The target was MobA from Haematobacter, possibly a single domain of the protein. A nanobody was modelled against a site formed mainly by helices and loops, where acidic side chains lay beside methionines and arginines.

Target sequence: MRVGLLLAGGLSRRFGTQDKLLADWTGHPLISWAASALAAVPLEARIAVAAPELSPLLPGYDMLRPPRPAEQSASLRLGVRRAREMGADRLLIVLADMPRIDTATMAAVLSGRGASCVTDGVRRMPPAAFDADSFEALLALEGDRGAGHMLQTITGDGLIQVAPQMLHDIDRPADLTGETSGSE

Starting nanobody: QVQLVESGGGLVQAGGSLRLSCTASGRTDNIELIAWFRQAPGKERDRVSAINLRTSYGWYHDSVKGRFTISRDNAKNTVYLQMNSLKPEDTAVYYCAARLAGPKRSGGRFDYWGQGTQVTVSS

Modelled complex:
């Protein structure tokens, strides 16, 4: 059973989370790009850790309210716990503020063996996929560190190469300008 | 070491209801998850619903959400699948399966399977 997890519950100090994810990016609300791409991945279930106000943009997602303080690791643990309750065997983790990641890239990460993520040769980022034997390690994460250090241990076939532009996140109001998505 | 017995299958007209039962016997204390699967002729076996026995969380495939309800009776070691608003496409052999808690051999495998019960929905 393959389950997707959309992480949309973190607060940005430069945005309110709701304002950021509802802001227009290239003609649609920012969250709708990642959410639509993940909806098109062949998965048995999809979980979103997101403010309830975002539910109209998340049809078909099992909604979980973000923890109050919305630490990245707390949201991840909540999603992993729900996935385990569903009987998930593999979990694909996606960030709502990375609108350039497409369905093909998500599917490639999901189809990898063991722990998998994307890389541009410099950074390792979600989308990331883990088998159920990694869920205890994900549930042991604390503080603001999220799953980042677990990504550093991924080797070989677990690394899906992408263009650096695909790894751009939207973190500031200026990032919403919609300027260039050029791939080179 | 675990035996699963399904019951409650049969023939029903479209729009009707059936309740399936899955009764577990043997060493049932370590079961983490009970799932219902179905297999129509020439199709792959699909997971329809599951219940986590530690938390009582129920999961449903989109094709049955809102029509089917999974529940448990701890005293009887029985899991129920209430199937309402049945459609001809729900026609299949329905299987109960159990996954044990413990070290993860987590490749989508279930440790124990029932024999199956036929559900036929006529138009």
């Amino acid at each position: 059973m393959r389950v997707g997890l959309l992480l949309a519950g973190g607060l940005s100090r430069r945005f309110g989370t709701q304002d950021k994810l509802l802001a227009d990016w290239t003609g649609h609300p920012l969250i709708s790009w990642a959410a639509s791409a993940l909806a098109a991945v062949p998965l048995e279930a999809r979980i979103a850790v997101a403010a309830p106000e975002l539910s109209p943009l998340l049809p078909g997602y099992d909604m979980l309210r973000p923890p109050r303080p919305a630490e990245q690791s707390a949201s991840l643990r909540l999603g992993v716990r729900r996935a385990r309750e569903m009987g998930a065997d593999r979990l694909l983790i996606v960030l709502a503020d990375m609108p350039r990641i497409d369905t093909a890239t998500m599917a490639a990460v999901l189809s990898g063996r063991g722990a998998s993520c994307v890389t541009d040769g410099v950074r390792r980022m979600p989308p990331a996929a883990f088998d159920a034997d990694s869920f205890e390690a994900l549930l042991a994460l604390e503080g603001d560190r999220g799953a980042g250090h677990m990504l550093q241990t991924i080797t070989g076939d677990g690394l899906i190469q992408v263009a650096p532009q695909m790894l751009h996140d939207i973190d500031r109001p200026a990032d919403l300008t919609g300027e260039t998505s050029g791939s080179e | 070491q675990v035996q699963l017995v399904e019951s409650g299958g049969g023939l029903v007209q479209a729009g009707g209801s059936l309740r399936l039962s899955c009764t577990a016997s043997g060493r049932t204390d370590n079961i983490e998850l009970i799932a219902w699967f179905r297999q129509a002729p020439g199709k792959e076996r699909d997971r329809v619903s599951a219940i986590n026995l530690r938390t009582s969380y129920g999961w449903y495939h989109d094709s049955v959400k809102g029509r089917f309800t999974i529940s448990r009776d701890n005293a009887k070691n029985t899991v129920y699948l209430q199937m309402n608003s049945l459609k001809p496409e729900d026609t299949a052999v329905y299987y109960c399966a159990a996954r044990l808690a413990g070290p993860k051999r987590s490749g989508g495998r279930f440790d124990y399977w029932g024999q199956g019960t036929q559900v036929t929905v006529s138009s």

All structures and effects described here were computed predictions, not measurements. Substitutions were made in the binder, each step building on the best design so far, termed the reference.

## Step 1: Y57H+R99G

The Y57H+R99G variant was predicted to bind far less tightly than the reference. Binder Tyr57 (CDR2) had hydrogen-bonded to target Asp62 and rested against Arg82, Glu85 and Met86. Binder Arg99 (CDR3) had formed a salt bridge with target Asp89 and a hydrogen bond to the Gly87 backbone. The variant could not be placed reliably, perhaps because histidine had less reach and glycine no charge.

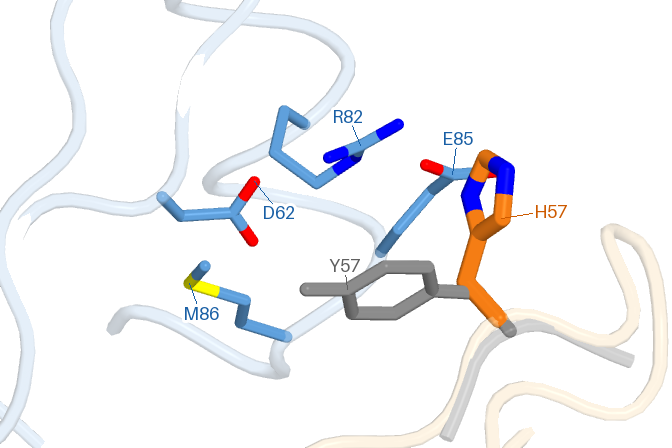
Y57H overlaid on the earlier pose, with the old side chain gray, the new one orange and target Asp62, Arg82, Glu85 and Met86 blue. These views use one predicted model apiece and draw its polar contacts as dashes; a bond that most other predictions lack is treated as absent in the text.

## Step 2: N52T+W59L+G108T

N52T+W59L+G108T was computed to be far weaker than the reference. In CDR2, Asn52 had touched target Glu85, while Trp59 had covered target Met1, Glu44, Ala45 and Met86. The backbone of Gly108 (CDR3) had hydrogen-bonded to target Asp89. No dependable pose emerged. Leucine may have been too small to replace the indole, although its effect was not isolated.

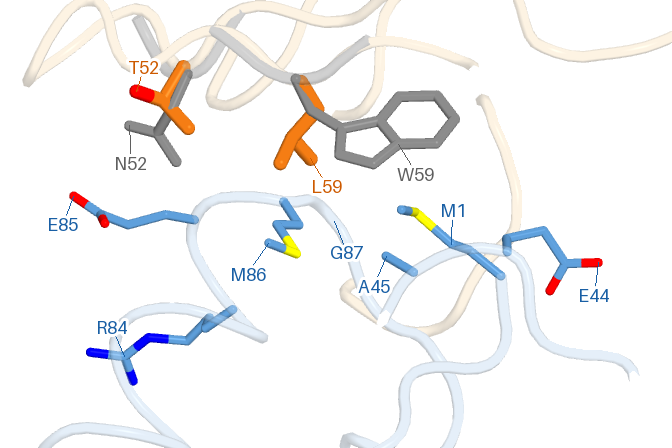
W59L and N52T on the earlier pose, with target Met1, Glu44, Glu85 and Met86.

## Step 3: W59Y+K104H+G107I

W59Y+K104H+G107I left the nanobody a far weaker predicted binder, with an uncertain position. Its CDR3 residues Lys104 and Gly107 had only grazed the target. Tyrosine may have covered the target's methionines less fully than tryptophan, or isoleucine may have crowded target Asp89.

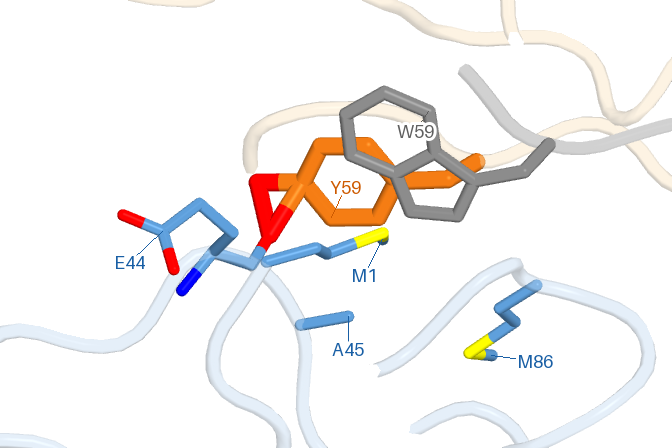
W59Y with target Met1, Glu44, Ala45 and Met86.

## Step 4: Y57F+W59L+K104D

Owing to Y57F+W59L+K104D, the modelled complex weakened greatly and lacked a clear pose. Phenylalanine had no hydroxyl to offer target Asp62, leucine shrank the packing surface, and aspartate put negative charge near target Asp133 and Glu136. Any of these could have contributed.

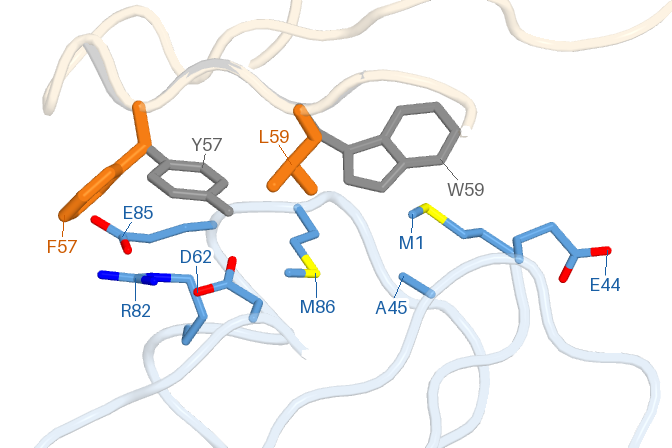
W59L and Y57F on the earlier pose, with target Met1, Glu44, Asp62 and Met86.

## Step 5: I34V+R54D+S106Q

The predicted effect of I34V+R54D+S106Q was to boost binding, and this variant became the reference. Binder Arg54 (CDR2) had sat close to target Arg84, so aspartate plausibly relieved repulsion, though it made no steady contact. Binder positions 34 (CDR1) and 106 (CDR3) lacked persistent contacts before and after, but their contribution could not be excluded.

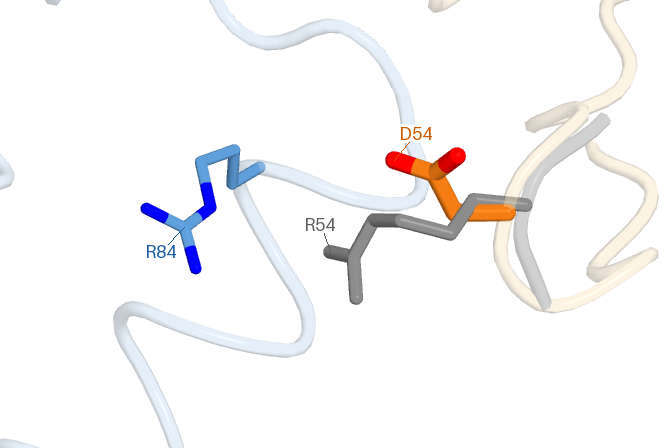
R54D with target Arg84.

## Step 6: R105S+G108Q

The R105S+G108Q variant was expected to bind about as tightly as the reference and was not retained. Binder Gln108 packed against target Asp89, which Gly108 had only brushed in the reference, while CDR3 position 105 remained without stable contact. The added packing brought no evident net benefit.

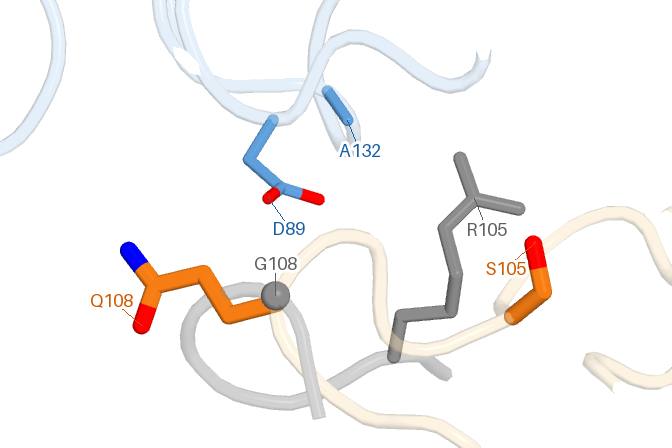
G108Q and R105S with target Asp89 and Ala132.

## Step 7: R99Y+P103V

Against the reference, R99Y+P103V was far weaker in the prediction and gave no trustworthy pose. Tyrosine could not preserve the salt bridge from binder Arg99 to target Asp89. Binder Pro103 had made no lasting contact, but replacing it may have loosened CDR3.

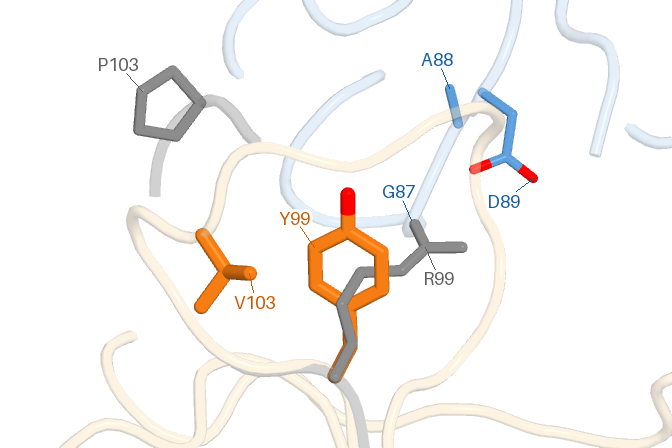
R99Y and P103V on the earlier pose, with target Gly87, Ala88 and Asp89.

## Step 8: Y57D+R99N

Y57D+R99N left a far poorer computed binder, whose placement was unresolved. Aspartate removed the ring lying against target Arg82, Glu85 and Met86, and was probably repelled by Asp62 and Glu85. Neutral asparagine also gave up the charge pairing with target Asp89.

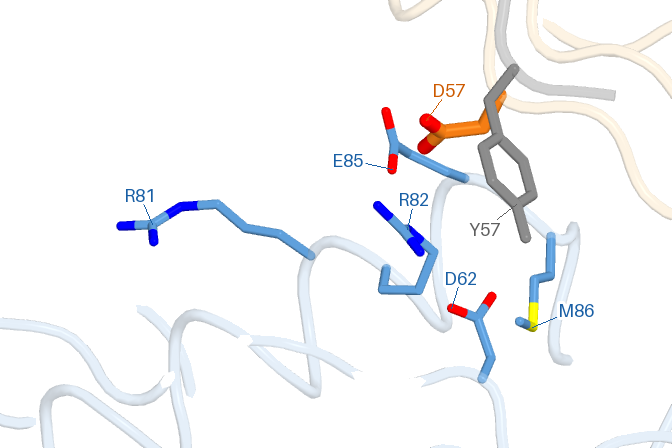
Y57D on the earlier pose, with target Asp62, Arg82, Glu85 and Met86.

## Step 9: T55H+G108Q

With T55H+G108Q, the predicted complex weakened sharply and had no reliable arrangement. Binder Thr55 (CDR2) had packed against and hydrogen-bonded to target Glu85. Because G108Q had been tolerated alongside R105S, the bulkier histidine was the likelier cause.

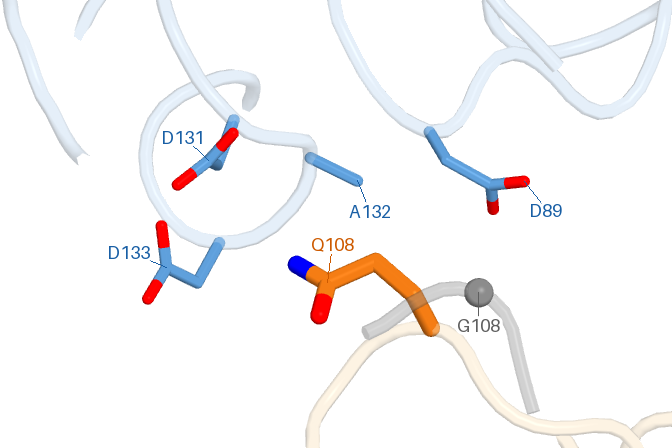
G108Q on the earlier pose, with target Asp89, Asp131, Ala132 and Asp133.

## Step 10: E32D+R105N

In essence, E32D+R105N improved predicted binding, and it became the reference. Binder Glu32 (CDR1) had lightly touched target Arg84, whereas neither new residue held a steady contact.

Elsewhere, binder Arg47 (framework) and Asn52 gained hydrogen bonds to the backbones of target Met86 and Glu85, respectively, and binder Tyr57 gained packing against target Asp62. Arg47 lost its salt bridge to target Asp89, and binder Thr55 its hydrogen bond to target Glu85. The benefit may therefore have come from an indirect adjustment of the interface.

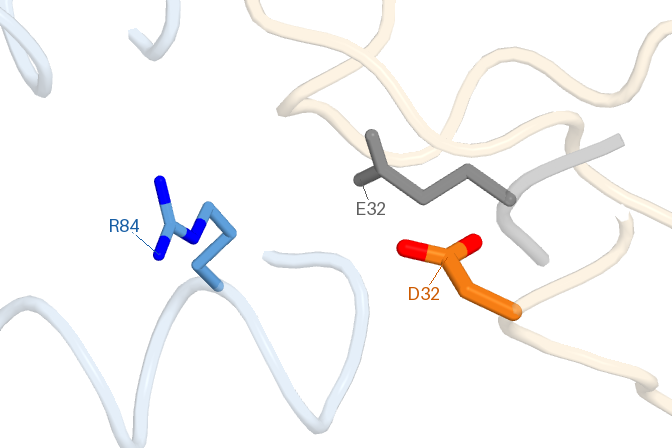
E32D with target Arg84.

## Step 11: T55Y+W59R+R99E

The T55Y+W59R+R99E variant was modelled as binding far less tightly than the reference, without a credible pose. Binder Thr55 had rested on target Glu85, Trp59 had engaged target Met1, Glu44 and Met86, and Arg99 had hydrogen-bonded to the target's Arg84 backbone. Added bulk, a charge against the methionines and the loss of a hydrogen-bond donor were all plausible penalties.

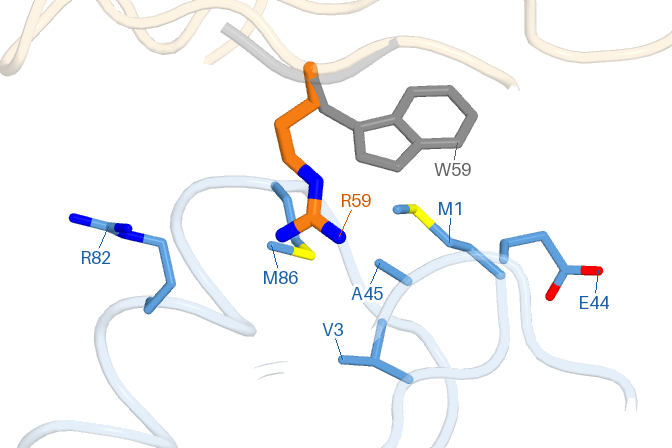
W59R on the earlier pose, with target Met1, Glu44, Arg82 and Met86.

## Step 12: S56G+G58I

S56G+G58I was computed to be stronger than the reference and replaced it. Neither CDR2 position contacted the target steadily before or after, and binder Asn52 lost its packing against target Glu85. The contacts did not explain the gain, though altered flexibility on either side of binder Tyr57 may have mattered.

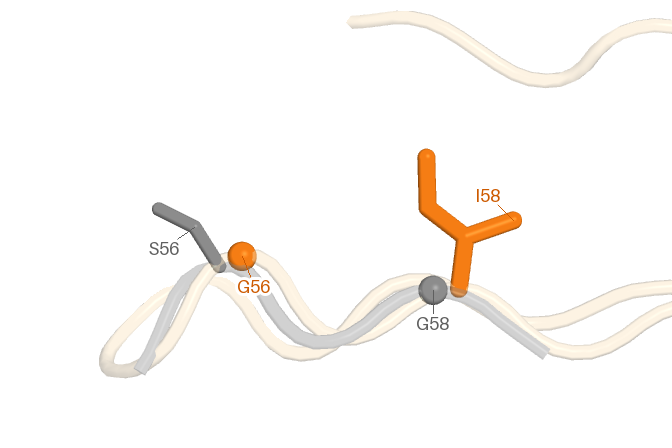
S56G and G58I, with no target residue close enough to draw.

## Step 13: Y57N+W59F

Y57N+W59F left the nanobody a much weaker predicted binder that could not be positioned with confidence. Asparagine lacked the ring that had lain against target Asp62, Arg82 and Met86. Phenylalanine remained aromatic but lacked the indole NH, the likely donor to the target's Glu44 backbone.

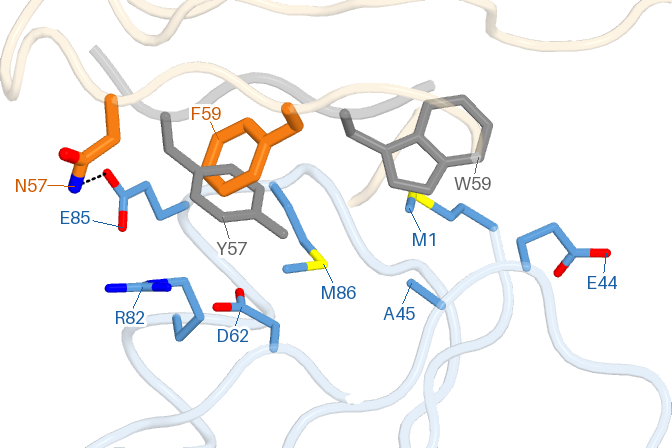
W59F and Y57N with target Met1, Glu44, Asp62, Arg82 and Met86.

## Step 14: Y57Q+W59S

Owing to Y57Q+W59S, the computed complex weakened greatly. The binder adopted a different pose, with Gln57 skimming target Gly121 and Val122, and Ser59 skimming target Asp120 and Val122. Losing both aromatic side chains probably removed its anchorage at the original site.

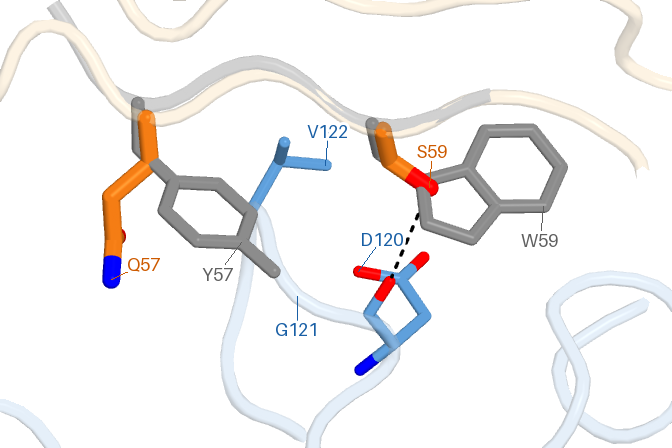
Y57Q and W59S with target Asp120, Gly121 and Val122, the old binder overlaid on the new pose.

## Step 15: N52K+G107Y

The modelled effect of N52K+G107Y was to reduce binding severely, leaving the pose in doubt. Binder Asn52 had hydrogen-bonded to the target's Glu85 backbone, and Gly107 had lain in light contact with target Gly87, Ala88, Asp89 and Ala132. Lysine may have disrupted that bond, and tyrosine may have lacked room.

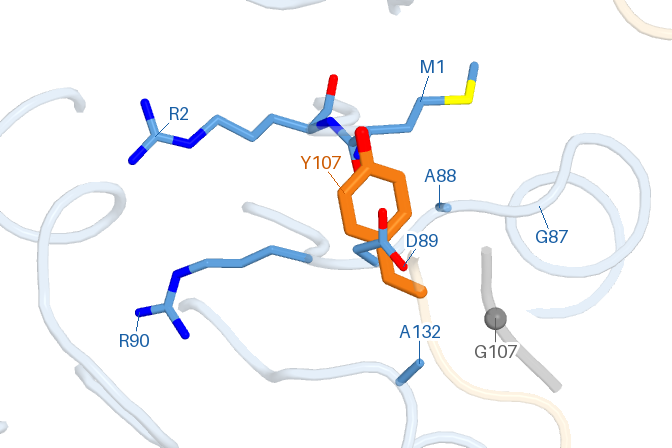
G107Y on the earlier pose, with target Gly87, Ala88, Asp89 and Ala132.

## Final design and target preferences

The best design came from step 12 and carried E32D+I34V+R54D+S56G+G58I+R105N+S106Q. It was predicted to bind far better than the starting nanobody, with moderate confidence in its interface.

Final sequence: QVQLVESGGGLVQAGGSLRLSCTASGRTDNIDLVAWFRQAPGKERDRVSAINLDTGYIWYHDSVKGRFTISRDNAKNTVYLQMNSLKPEDTAVYYCAARLAGPKNQGGRFDYWGQGTQVTVSS

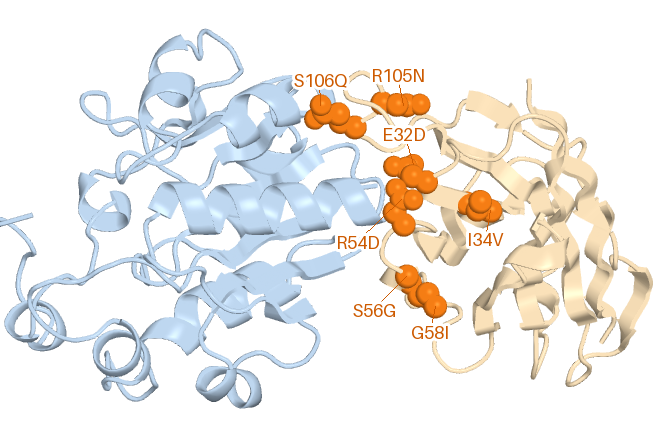
The final complex, with the target pale blue, the binder pale orange and side chains differing from the start as orange spheres.

The predictions favored an aromatic core in CDR2 that could also donate hydrogen bonds: Tyr57 against target Asp62, Arg82 and Met86, and Trp59 against target Met1 and Glu44. Compact polar binder residues, Asn52 and Thr55, suited target Glu85. Binder arginines suited the adjoining backbone and acidic loop. In the final model, Arg99 bonded to the target's Arg84 backbone, while Arg47 touched target Met1, bonded to the Met86 and Gly87 backbones and again paired with Asp89. Binder Gln106 had come to lie against target Arg84, Phe135 and Glu136, and the binder's Gly108 backbone bonded to target Gly87 and Asp89.

The predictions disfavored every variant that replaced binder Asn52, Thr55, Tyr57, Trp59 or Arg99, or enlarged Gly107, although none of these substitutions was tested alone. They favored keeping that core and adjusting its surroundings, plausibly including the removal of positive charge beside the target's Arg84 side chain.